# Mutating a nanobody against an IrrE N-terminal-like domain-containing protein

Target, an IrrE N-terminal-like domain-containing protein: MLSHNDIRIGFKKLGRKKVLGLAYKEENRIEIDSSLKGKDFINVTIHELLHILHPYLLEEEIDNSANVITHFLDKYGVIKTEENSNKIV

Starting nanobody, numbered sequentially rather than by an antibody scheme: QVQLQESGGGLVQAGGSLRLSCAASGRTDSIRLMGWFRQAPGKEREFVATIMQFGSTTYYTDSVKGRFTISRDNAKNTVYLQMNSLKPDDTAVYYCAASLSLSGPISLAGKYDYWGQGTQVTVSS

A model of the two together, with the target as the first chain:
């Protein structure tokens, strides 16, 4: 079972293709587009983390799960983002 | 399952401004990206701008940066494109588009699942 200490995150301008994020399942590593801000950053980050934690889930299942989680975190004000405060740490 | 309705197109002189609106209806909770493409006569449909679901992140094609601003009003499920300092080269049919997915390149038309009917923008010299 993976913990947060087993997963690496990187930030890049994700190329000419302008994808929002990538998950490297065999490396336990994600890359996030450096232009992402606020709650959109949270949503994409959760999305890519779910690819690492649940590598056999369908893209649709991961997308929906990340969106639901982000919506509830946003709705109940549990976290702050750069648009409201300092960046997430 | 999602319907998009554009408005705000028209004729304007170079240097002028227009604001386009795109109202979304149906299963709007499924929308991850909303944006604008444009198509001039004889050209391929090209990416203009997109805004992500939560409104904090926007992307623009290079030729419109600093002149166009995309924004959204989530309470109205409406996305706006404020177009300033318009040039004759901005003349096109502008299409609103929506994607249900975060995956794939945001600047490719094939990523977008739903499209509006288009609104004409004509910029005279």
């Amino acid at each position: 079972m993976l913990s947060h200490n087993d997963i690496r995150i990187g930030f890049k301008k994700l190329g000419r293709k302008k994808v929002l994020g990538l998950a490297y399942k065999e490396e336990n590593r994600i890359e996030i587009d450096s232009s992402l801000k606020g709650k959109d950053f949270i949503n994409v980050t959760i999305h890519e983390l779910l690819h690492i934690l649940h590598p056999y889930l369908l893209e649709e299942e991961i997308d929906n799960s990340a969106n639901v989680i982000t919506h509830f975190l946003d709705k109940y004000g549990v976290i702050k983002t750069e648009e409201n405060s300092n960046k997430i740490v | 399952q999602v319907q998009l309705q554009e408005s705000g197109g028209g004729l304007v002189q170079a240097g002028g401004s227009l604001r386009l609106s795109c109202a979304a209806s149906g299963r709007t909770d499924s929308i991850r990206l909303m944006g604008w493409f444009r198509q001039a006569p004889g050209k391929e449909r090209e990416f203009v701008a997109t805004i992500m679901q939560f409104g904090s992140t926007t992307y623009y094609t290079d030729s419109v940066k600093g002149r166009f601003t995309i924004s959204r009003d989530n309470a109205k499920n409406t996305v706006y494109l404020q177009m300033n300092s318009l040039k004759p080269d901005d003349t096109a049919v502008y299409y609103c588009a929506a994607s249900l997915s975060l995956s794939g390149p945001i600047s490719l038309a094939g990523k977008y699942d739903y499209w509006g009917q288009g609104t004409q923008v004509t910029v005279s010299s």

All structures and binding effects here are model predictions, and experiments might show something different.

## CDR2 and the CDR3 loop

Trial 1. Binder Thr57 lies against target Leu36 and Asp40 and hydrogen-bonds to Asp40 and the Lys37 backbone, while binder Gly104 grazes target Lys18 and Val19. What does T57Y/G104I do?

Prediction: Affinity is predicted to be lower, and no reliable pose emerges. Tyrosine may be too bulky for the threonine's site, though either mutation could be responsible. The starting design remains the parent sequence.

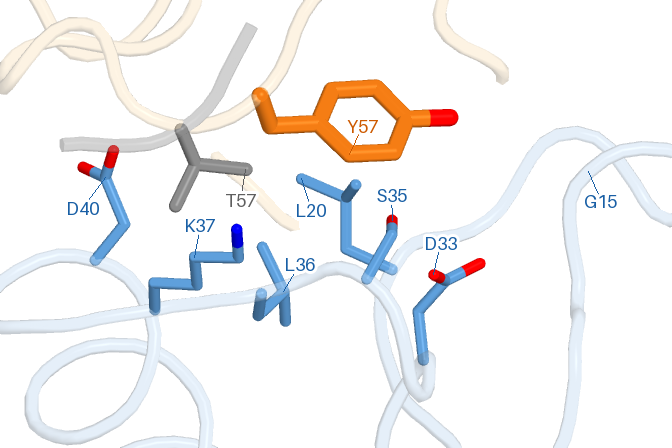
T57Y near target Leu36, Lys37 and Asp40, with the old side chain gray, the new one orange and target residues blue. Each close-up shows one of several predicted models, with close polar atoms joined by dashes; a bond that most other predictions lack is treated as absent in the text.

Trial 2. Binder Tyr59 contacts target Leu20 and Ser35 and hydrogen-bonds to Asp33, while binder Gly104 makes little contact. How does Y59F/G104L fare?

Prediction: The pair is predicted to be neutral and is not kept. The pose shifts, and Phe59 retains only target Ser35. Leu104 meets target Lys18, Val19 and Leu20, with a backbone hydrogen bond to Lys18. Gains and losses may cancel.

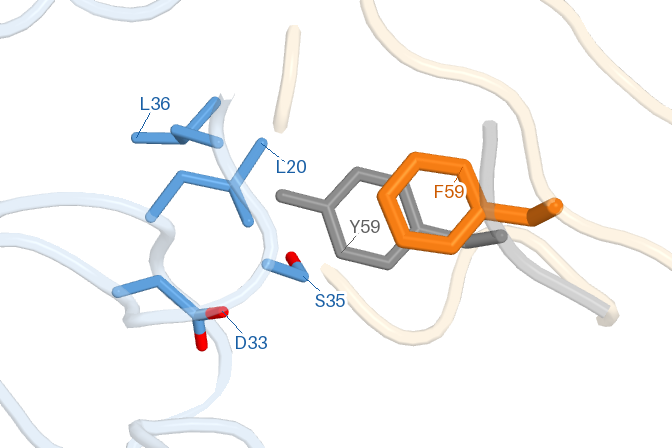
Y59F beside target Leu20, Asp33 and Ser35.

Trial 3. Binder Phe54 rests on target Lys39, Asp40, Asn43 and Thr70, its backbone bonded to Asp40. Binder Pro105 touches target Val19. What follows from F54Y/P105I?

Prediction: Predicted affinity is higher, and this becomes the parent sequence. Tyr54 keeps the ring's contacts and adds a hydrogen bond to target Asn67, while Ile105 lies against target Lys18. Binder Leu102 also gains contacts with target Asn43, His47 and Asp63. Removing proline may let CDR3 settle, but the mutations' contributions cannot be separated.

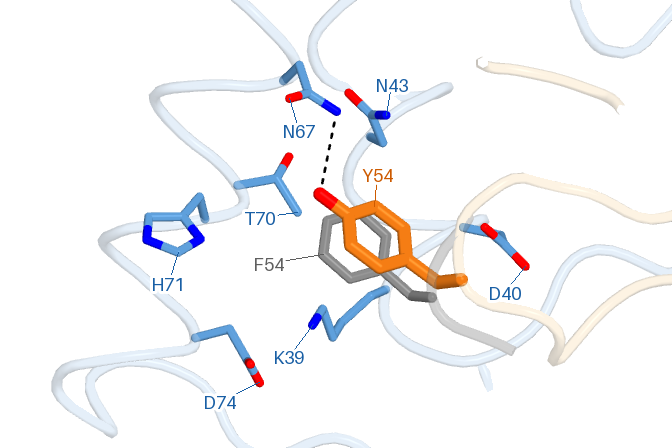
F54Y among target Lys39, Asp40, Asn43, Asn67 and Thr70.

Trial 4. Binder Arg32 in CDR1 leans on target Asn67, to which binder Gln53 hydrogen-bonds. What is the effect of R32T/Q53R?

Prediction: The pair is predicted to stabilize the complex and is carried forward. Thr32 only brushes target Asn67, and Arg53 is scarcely in contact with target Asp40 and Asn43, so the new side chains explain little. Binder Gly55 gains a backbone hydrogen bond to target Asp40, suggesting a better-seated CDR2.

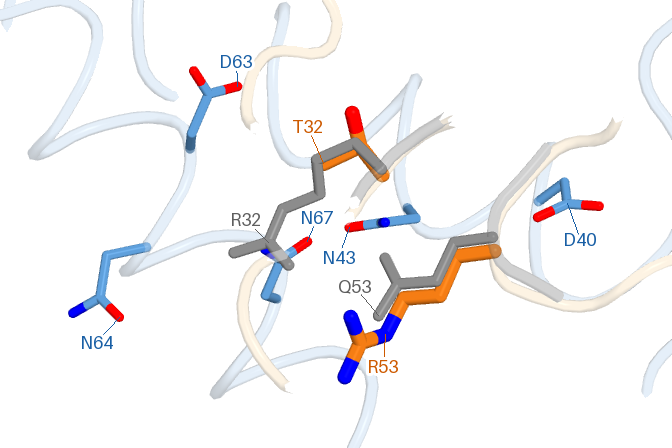
R32T/Q53R near target Asp40, Asn43 and Asn67.

## The target's Lys18 to Leu20 loop

Trial 5. Binder Leu100 is at the edge of contact with target Asp63, as binder Gly104 is with target Lys18 and Val19. What happens with L100S/G104P?

Prediction: The change is computed to be strongly unfavorable and is dropped. Ser100 makes little contact. Pro104 forms a backbone hydrogen bond with target Leu20, but binder Ser103 loses target Glu59. Since leucine at 104 was accommodated, proline's rigidity is a likelier problem than its size, and losing Leu100 may also matter.

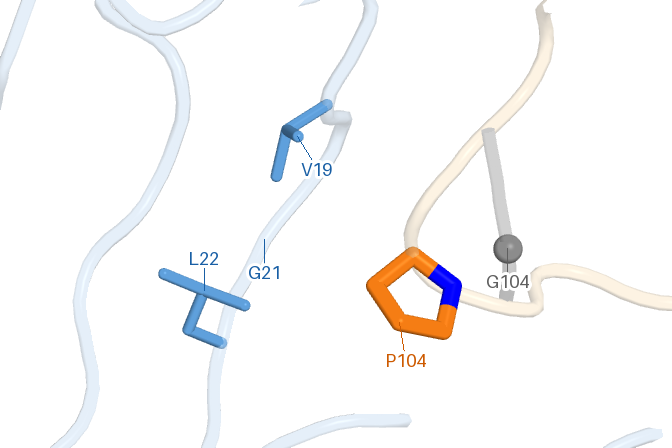
G104P beside target Val19, Gly21 and Leu22.

Trial 6. Binder Ile106 packs against target Lys18 and Leu20, and its backbone pairs with that of Lys18. How does I106N compare?

Prediction: Predicted affinity is much lower, with no dependable pose, so Ile106 stays. Asparagine is similar in size but polar. It probably cannot replace the nonpolar contact with the leucine and the lysine's carbon chain, which may hold the backbone pairing in place.

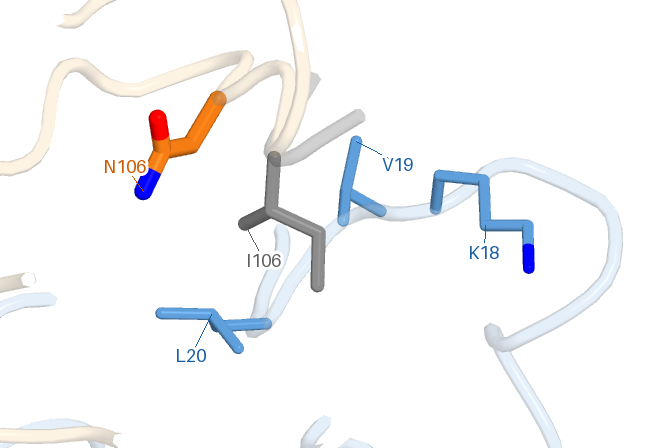
I106N, laid onto the parent sequence's pose, beside target Lys18, Val19 and Leu20.

## The helix bearing target Asp40 and its surroundings

Trial 7. Binder Met52 touches target Leu20, Leu36 and Asp40, and binder Tyr54 covers target Lys39, Asp40, Asn43 and Thr70. What does M52R/Y54E do?

Prediction: It is predicted to destabilize the complex greatly and is discarded. No trustworthy pose is found. Arginine may fit poorly beside the target's leucines, while glutamate removes the ring and could repel target Asp40.

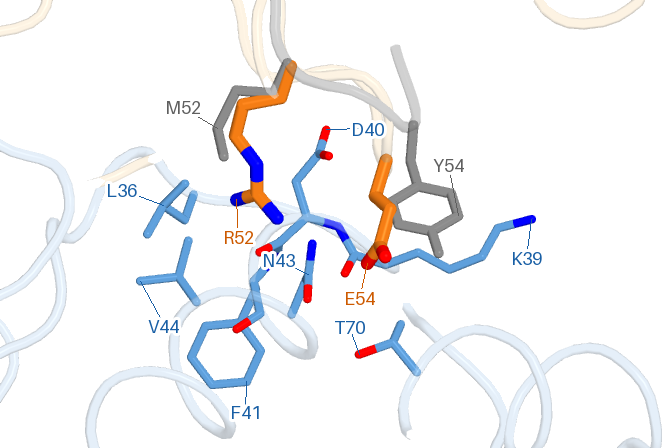
M52R/Y54E, laid onto the parent sequence's pose, near target Leu36, Lys39, Asp40 and Asn43.

Trial 8. Binder Leu102 nestles against target Asn43, Val44 and His47, its backbone bonded to Asp63. Binder Ser107 touches target Lys18. How does L102M/S107Y fare?

Prediction: The pair is predicted to be deleterious and is not kept. Met102 has the same partners as leucine, while Tyr107 touches target Lys17 and Lys18 and hydrogen-bonds to the Arg16 backbone. These contacts do not explain the decline, although flexible methionine may cost more to fix in place.

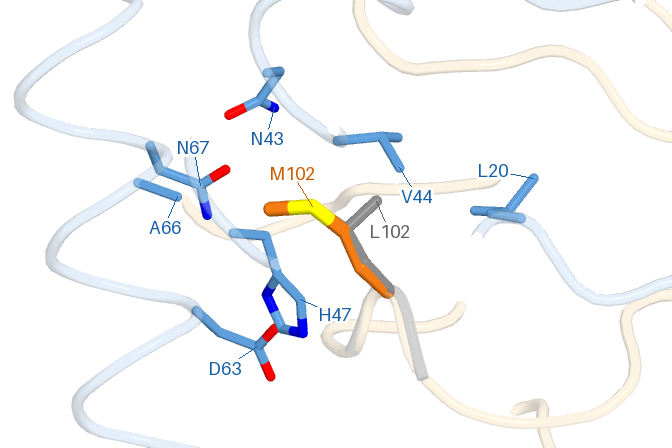
L102M against target Asn43, Val44, His47 and Asp63.

Trial 9. Binder Thr32 skims target Asn67, and binder Met52 spans target Leu20, Leu36 and Asp40. What comes of T32E/M52T?

Prediction: Affinity is predicted to be far lower, and the parent sequence stands. Glu32 hydrogen-bonds to target Asn43, and Thr52 to target Asp40. However, position 52 loses both leucines, binder Tyr54 leaves target Thr70, and binder Gly55 loses its bond to target Asp40. A negative charge near target Asp40 and Asp63 could be costly, but neither mutation is isolated.

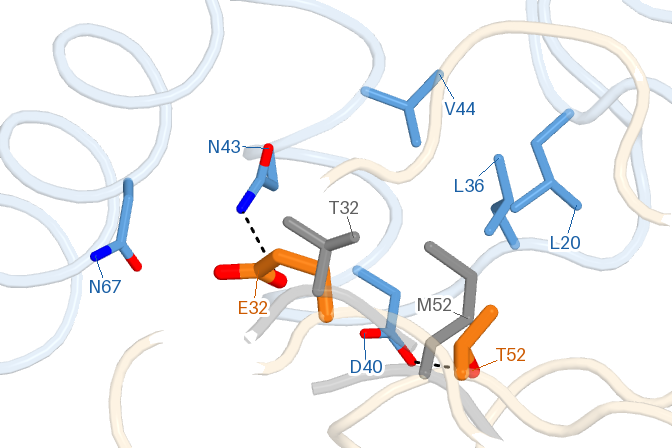
T32E/M52T near target Leu20, Leu36, Asp40, Asn43 and Asn67.

## Target Asp33, Lys18 and the region around Asp63

Trial 10. Binder Tyr59 now hydrogen-bonds to target Asp33 and Ser35 and touches Leu20, while binder Ser107 sits against target Lys18. What is the effect of Y59F/S107R?

Prediction: The result is computed to be unfavorable, so neither is kept. Phe59 retains target Leu20 but has no hydroxyl for hydrogen bonding, and Arg107 puts a positive charge against target Lys18. Y59F was part of a neutral pair in trial 2, so charge repulsion may be the larger problem.

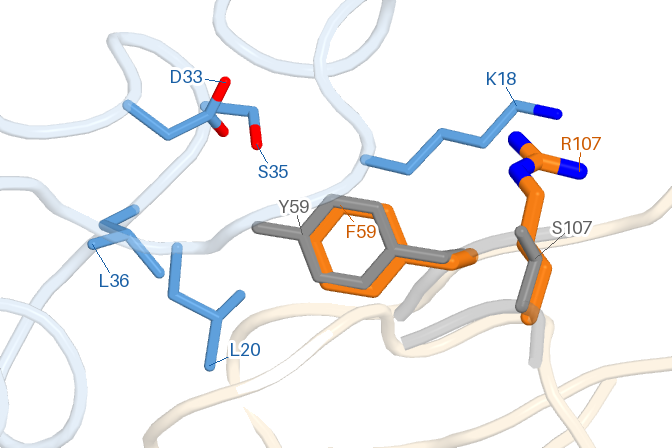
Y59F/S107R with target Lys18, Leu20, Asp33 and Ser35.

Trial 11. Binder Ser30 has only a glancing contact with target Asn67, while binder Leu102 sits against target Asn43, Val44 and His47. What happens with S30Q/L102R?

Prediction: The pair is predicted to be severely deleterious, yields no reliable pose and is rejected. Arg102 is the likelier cause, since it brings a long, charged side chain to a partly nonpolar site, though Gln30 is not tested alone.

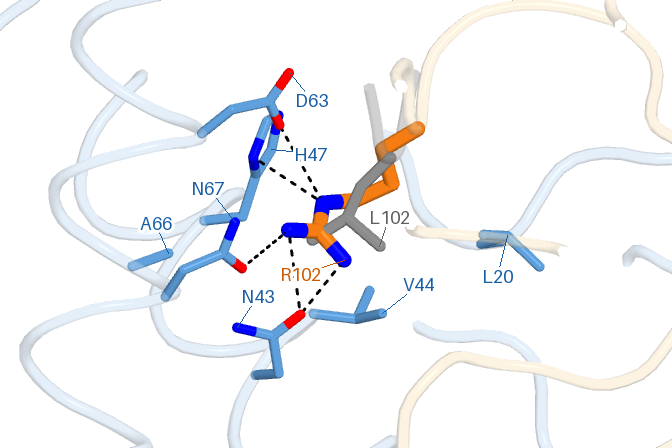
L102R near target Asn43, Val44, His47 and Asp63.

Trial 12. Binder Ser101 hydrogen-bonds to target Asp63. How does S101Y compare?

Prediction: This mutation is predicted to destabilize the complex markedly, so serine stays. Tyr101 lies against target Glu60 and Asp63 without that hydrogen bond, and binder Gly55 loses its bond to target Asp40. This acidic patch seems to suit a hydroxyl held close to the backbone better than a large ring.

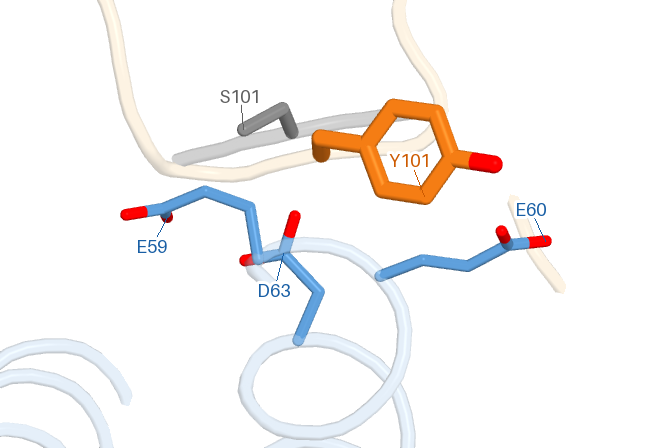
S101Y beside target Glu59, Glu60 and Asp63.

## Around target Asp40, Asn43 and Asn67

Trial 13. Binder Ser56 hydrogen-bonds to the target's Lys37 backbone and to Asp40, and binder Leu102 contacts target Asn43, Val44 and His47. What does S56W/L102M do?

Prediction: Predicted affinity is lower, and the variant is set aside. Trp56 touches target Lys37, Gly38 and Glu83 and keeps a backbone bond to Asp40, but the serine's side-chain bonds disappear, as does binder Gly55's bond to target Asp40. Met102 again keeps leucine's contacts. The lost hydrogen bonds are a plausible cause, though methionine may contribute.

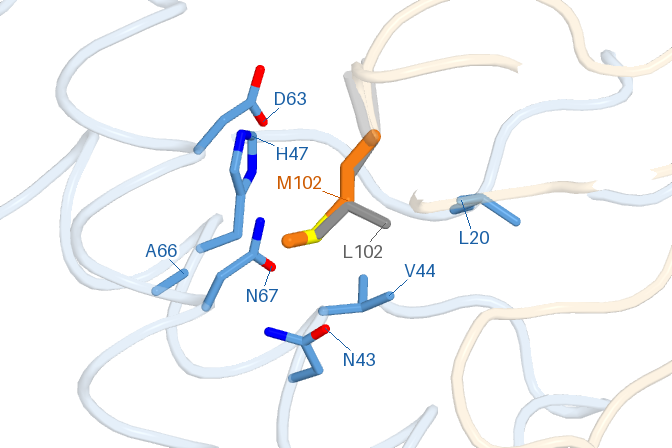
L102M with target Asn43, Val44, His47 and Asp63.

Trial 14. Binder Met52 reaches target Leu20, Leu36 and Asp40, while binder Arg53 grazes target Asp40 and Asn43. What follows from M52L/R53I?

Prediction: The pair is computed to be unfavorable and is dropped. Leu52 keeps target Leu20 and Asp40 but misses Leu36, and Ile53 hardly meets the target. Neither side chain can hydrogen-bond to target Asp40, and removing arginine may forfeit a longer-range attraction to it.

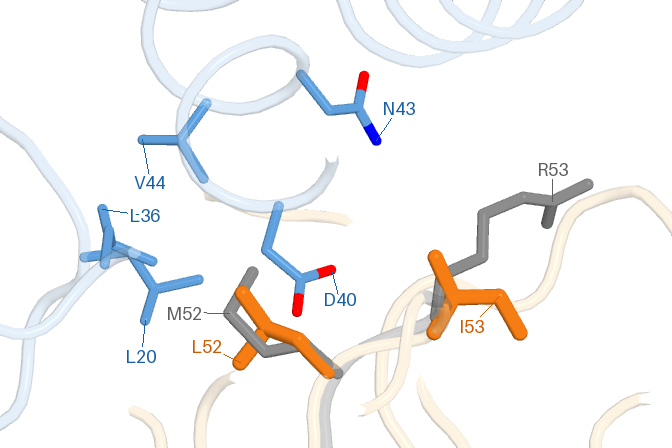
M52L/R53I near target Leu20, Leu36, Asp40 and Asn43.

Trial 15. Binder Thr32 makes only marginal contact with target Asn67. How does T32N fare?

Prediction: It is predicted to be beneficial and joins the parent sequence. Asn32 hydrogen-bonds to target Asn43 and Asn67, and binder Arg53 comes to rest on target Asn67, although binder Thr57 loses a backbone bond to target Asp40. An amide can donate and accept hydrogen bonds, which probably lets it bridge the target's asparagines without glutamate's charge.

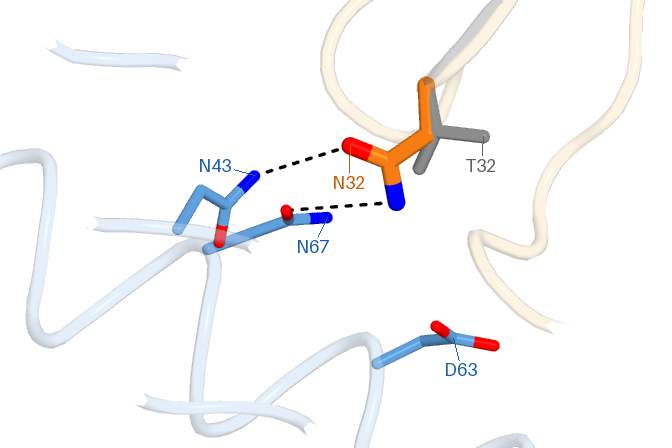
T32N with target Asn43, Asp63 and Asn67.

Trial 16. Binder Arg53 leans on target Asn67, and binder Tyr54 covers target Lys39, Asp40, Asn43 and Thr70. What happens when R53Q/Y54F restores the starting residues?

Prediction: Affinity is predicted to be lower, so Arg53 and Tyr54 remain. Gln53 hydrogen-bonds to target Asn67 and His71, Phe54 adds target His71 to the ring's contacts, and binder Thr57 regains target Asp40. These gains do not account for the outcome, though it agrees in direction with trials 3 and 4.

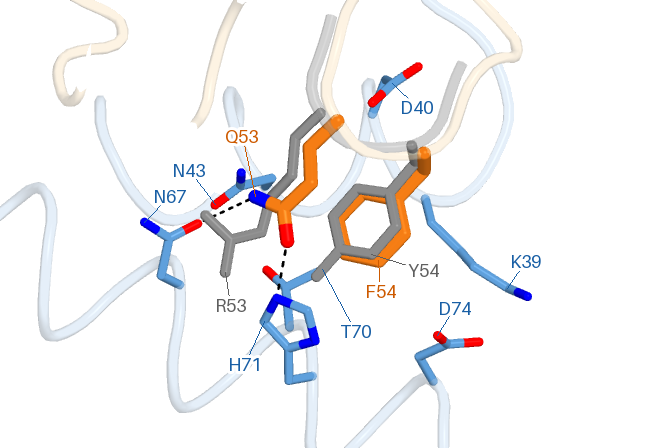
R53Q/Y54F near target Lys39, Asp40, Asn43, Asn67, Thr70 and His71.

Trial 17. Binder Met52 contacts target Leu20, Leu36 and Asp40, and binder Ser107 touches target Lys18. What is the effect of M52T/S107D?

Prediction: The pair is predicted to stabilize the complex and is kept. Asp107 forms a salt bridge with target Lys18. Thr52 gives up target Leu36 but keeps Leu20 and hydrogen-bonds to Asp40. Both plausibly supply polar partners for target charges, though neither is isolated. The contrast with trial 9 suggests that Glu32 was the main liability there.

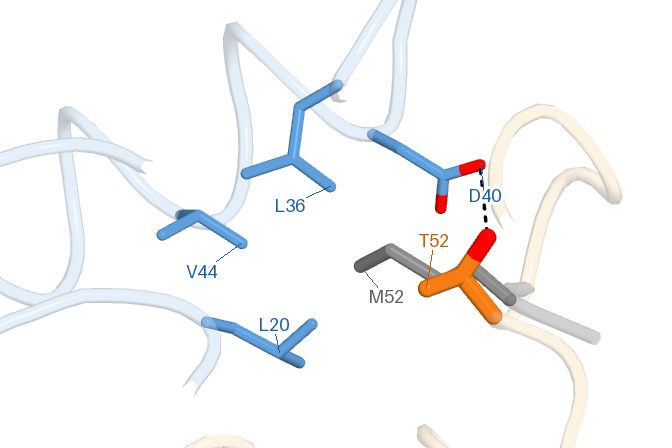
M52T among target Leu20, Leu36, Asp40 and Val44.

## What the predictions favor at this interface

The best design comes from trial 17 and carries R32N/M52T/Q53R/F54Y/P105I/S107D. Its predicted affinity is much higher than the starting design's, and its interface is modelled with confidence.

Final sequence: QVQLQESGGGLVQAGGSLRLSCAASGRTDSINLMGWFRQAPGKEREFVATITRYGSTTYYTDSVKGRFTISRDNAKNTVYLQMNSLKPDDTAVYYCAASLSLSGIIDLAGKYDYWGQGTQVTVSS

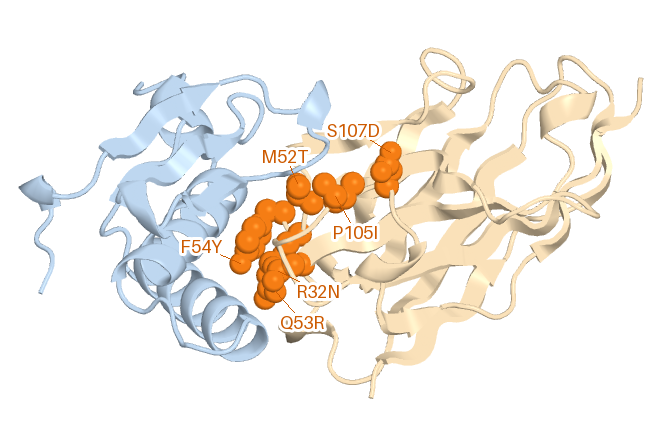
The final complex, with the target pale blue, the binder pale orange and side chains that differ from the start as orange spheres.

Target Asp40 anchors CDR2 through the backbone of binder residues 53 to 56. The predictions favor small hydroxyl side chains around it, as in binder Thr52, Ser56 and Thr57, with Arg53 and the ring of Tyr54 alongside. Nearby, they favor a neutral amide at binder position 32 to bridge target Asn43 and Asn67. Binder Tyr59 supplies a hydroxyl to target Asp33.

In CDR3, the preferred residues are serines at 101 and 103 for the acidic patch of target Glu59 and Asp63, and leucine at 102 for target Val44 and His47. Target Lys18 is best served by nonpolar packing from binder Ile105 and Ile106, backbone pairing with Ile106, and a negative charge at 107.

The clearest things to avoid are a polar replacement for binder Ile106 and a bulky ring at 101. Evidence from paired mutations also argues against large aromatics at binder positions 56 and 57, proline at 104, glutamate at 32 or 54, methionine at 102, and arginine at 52, 102 or 107.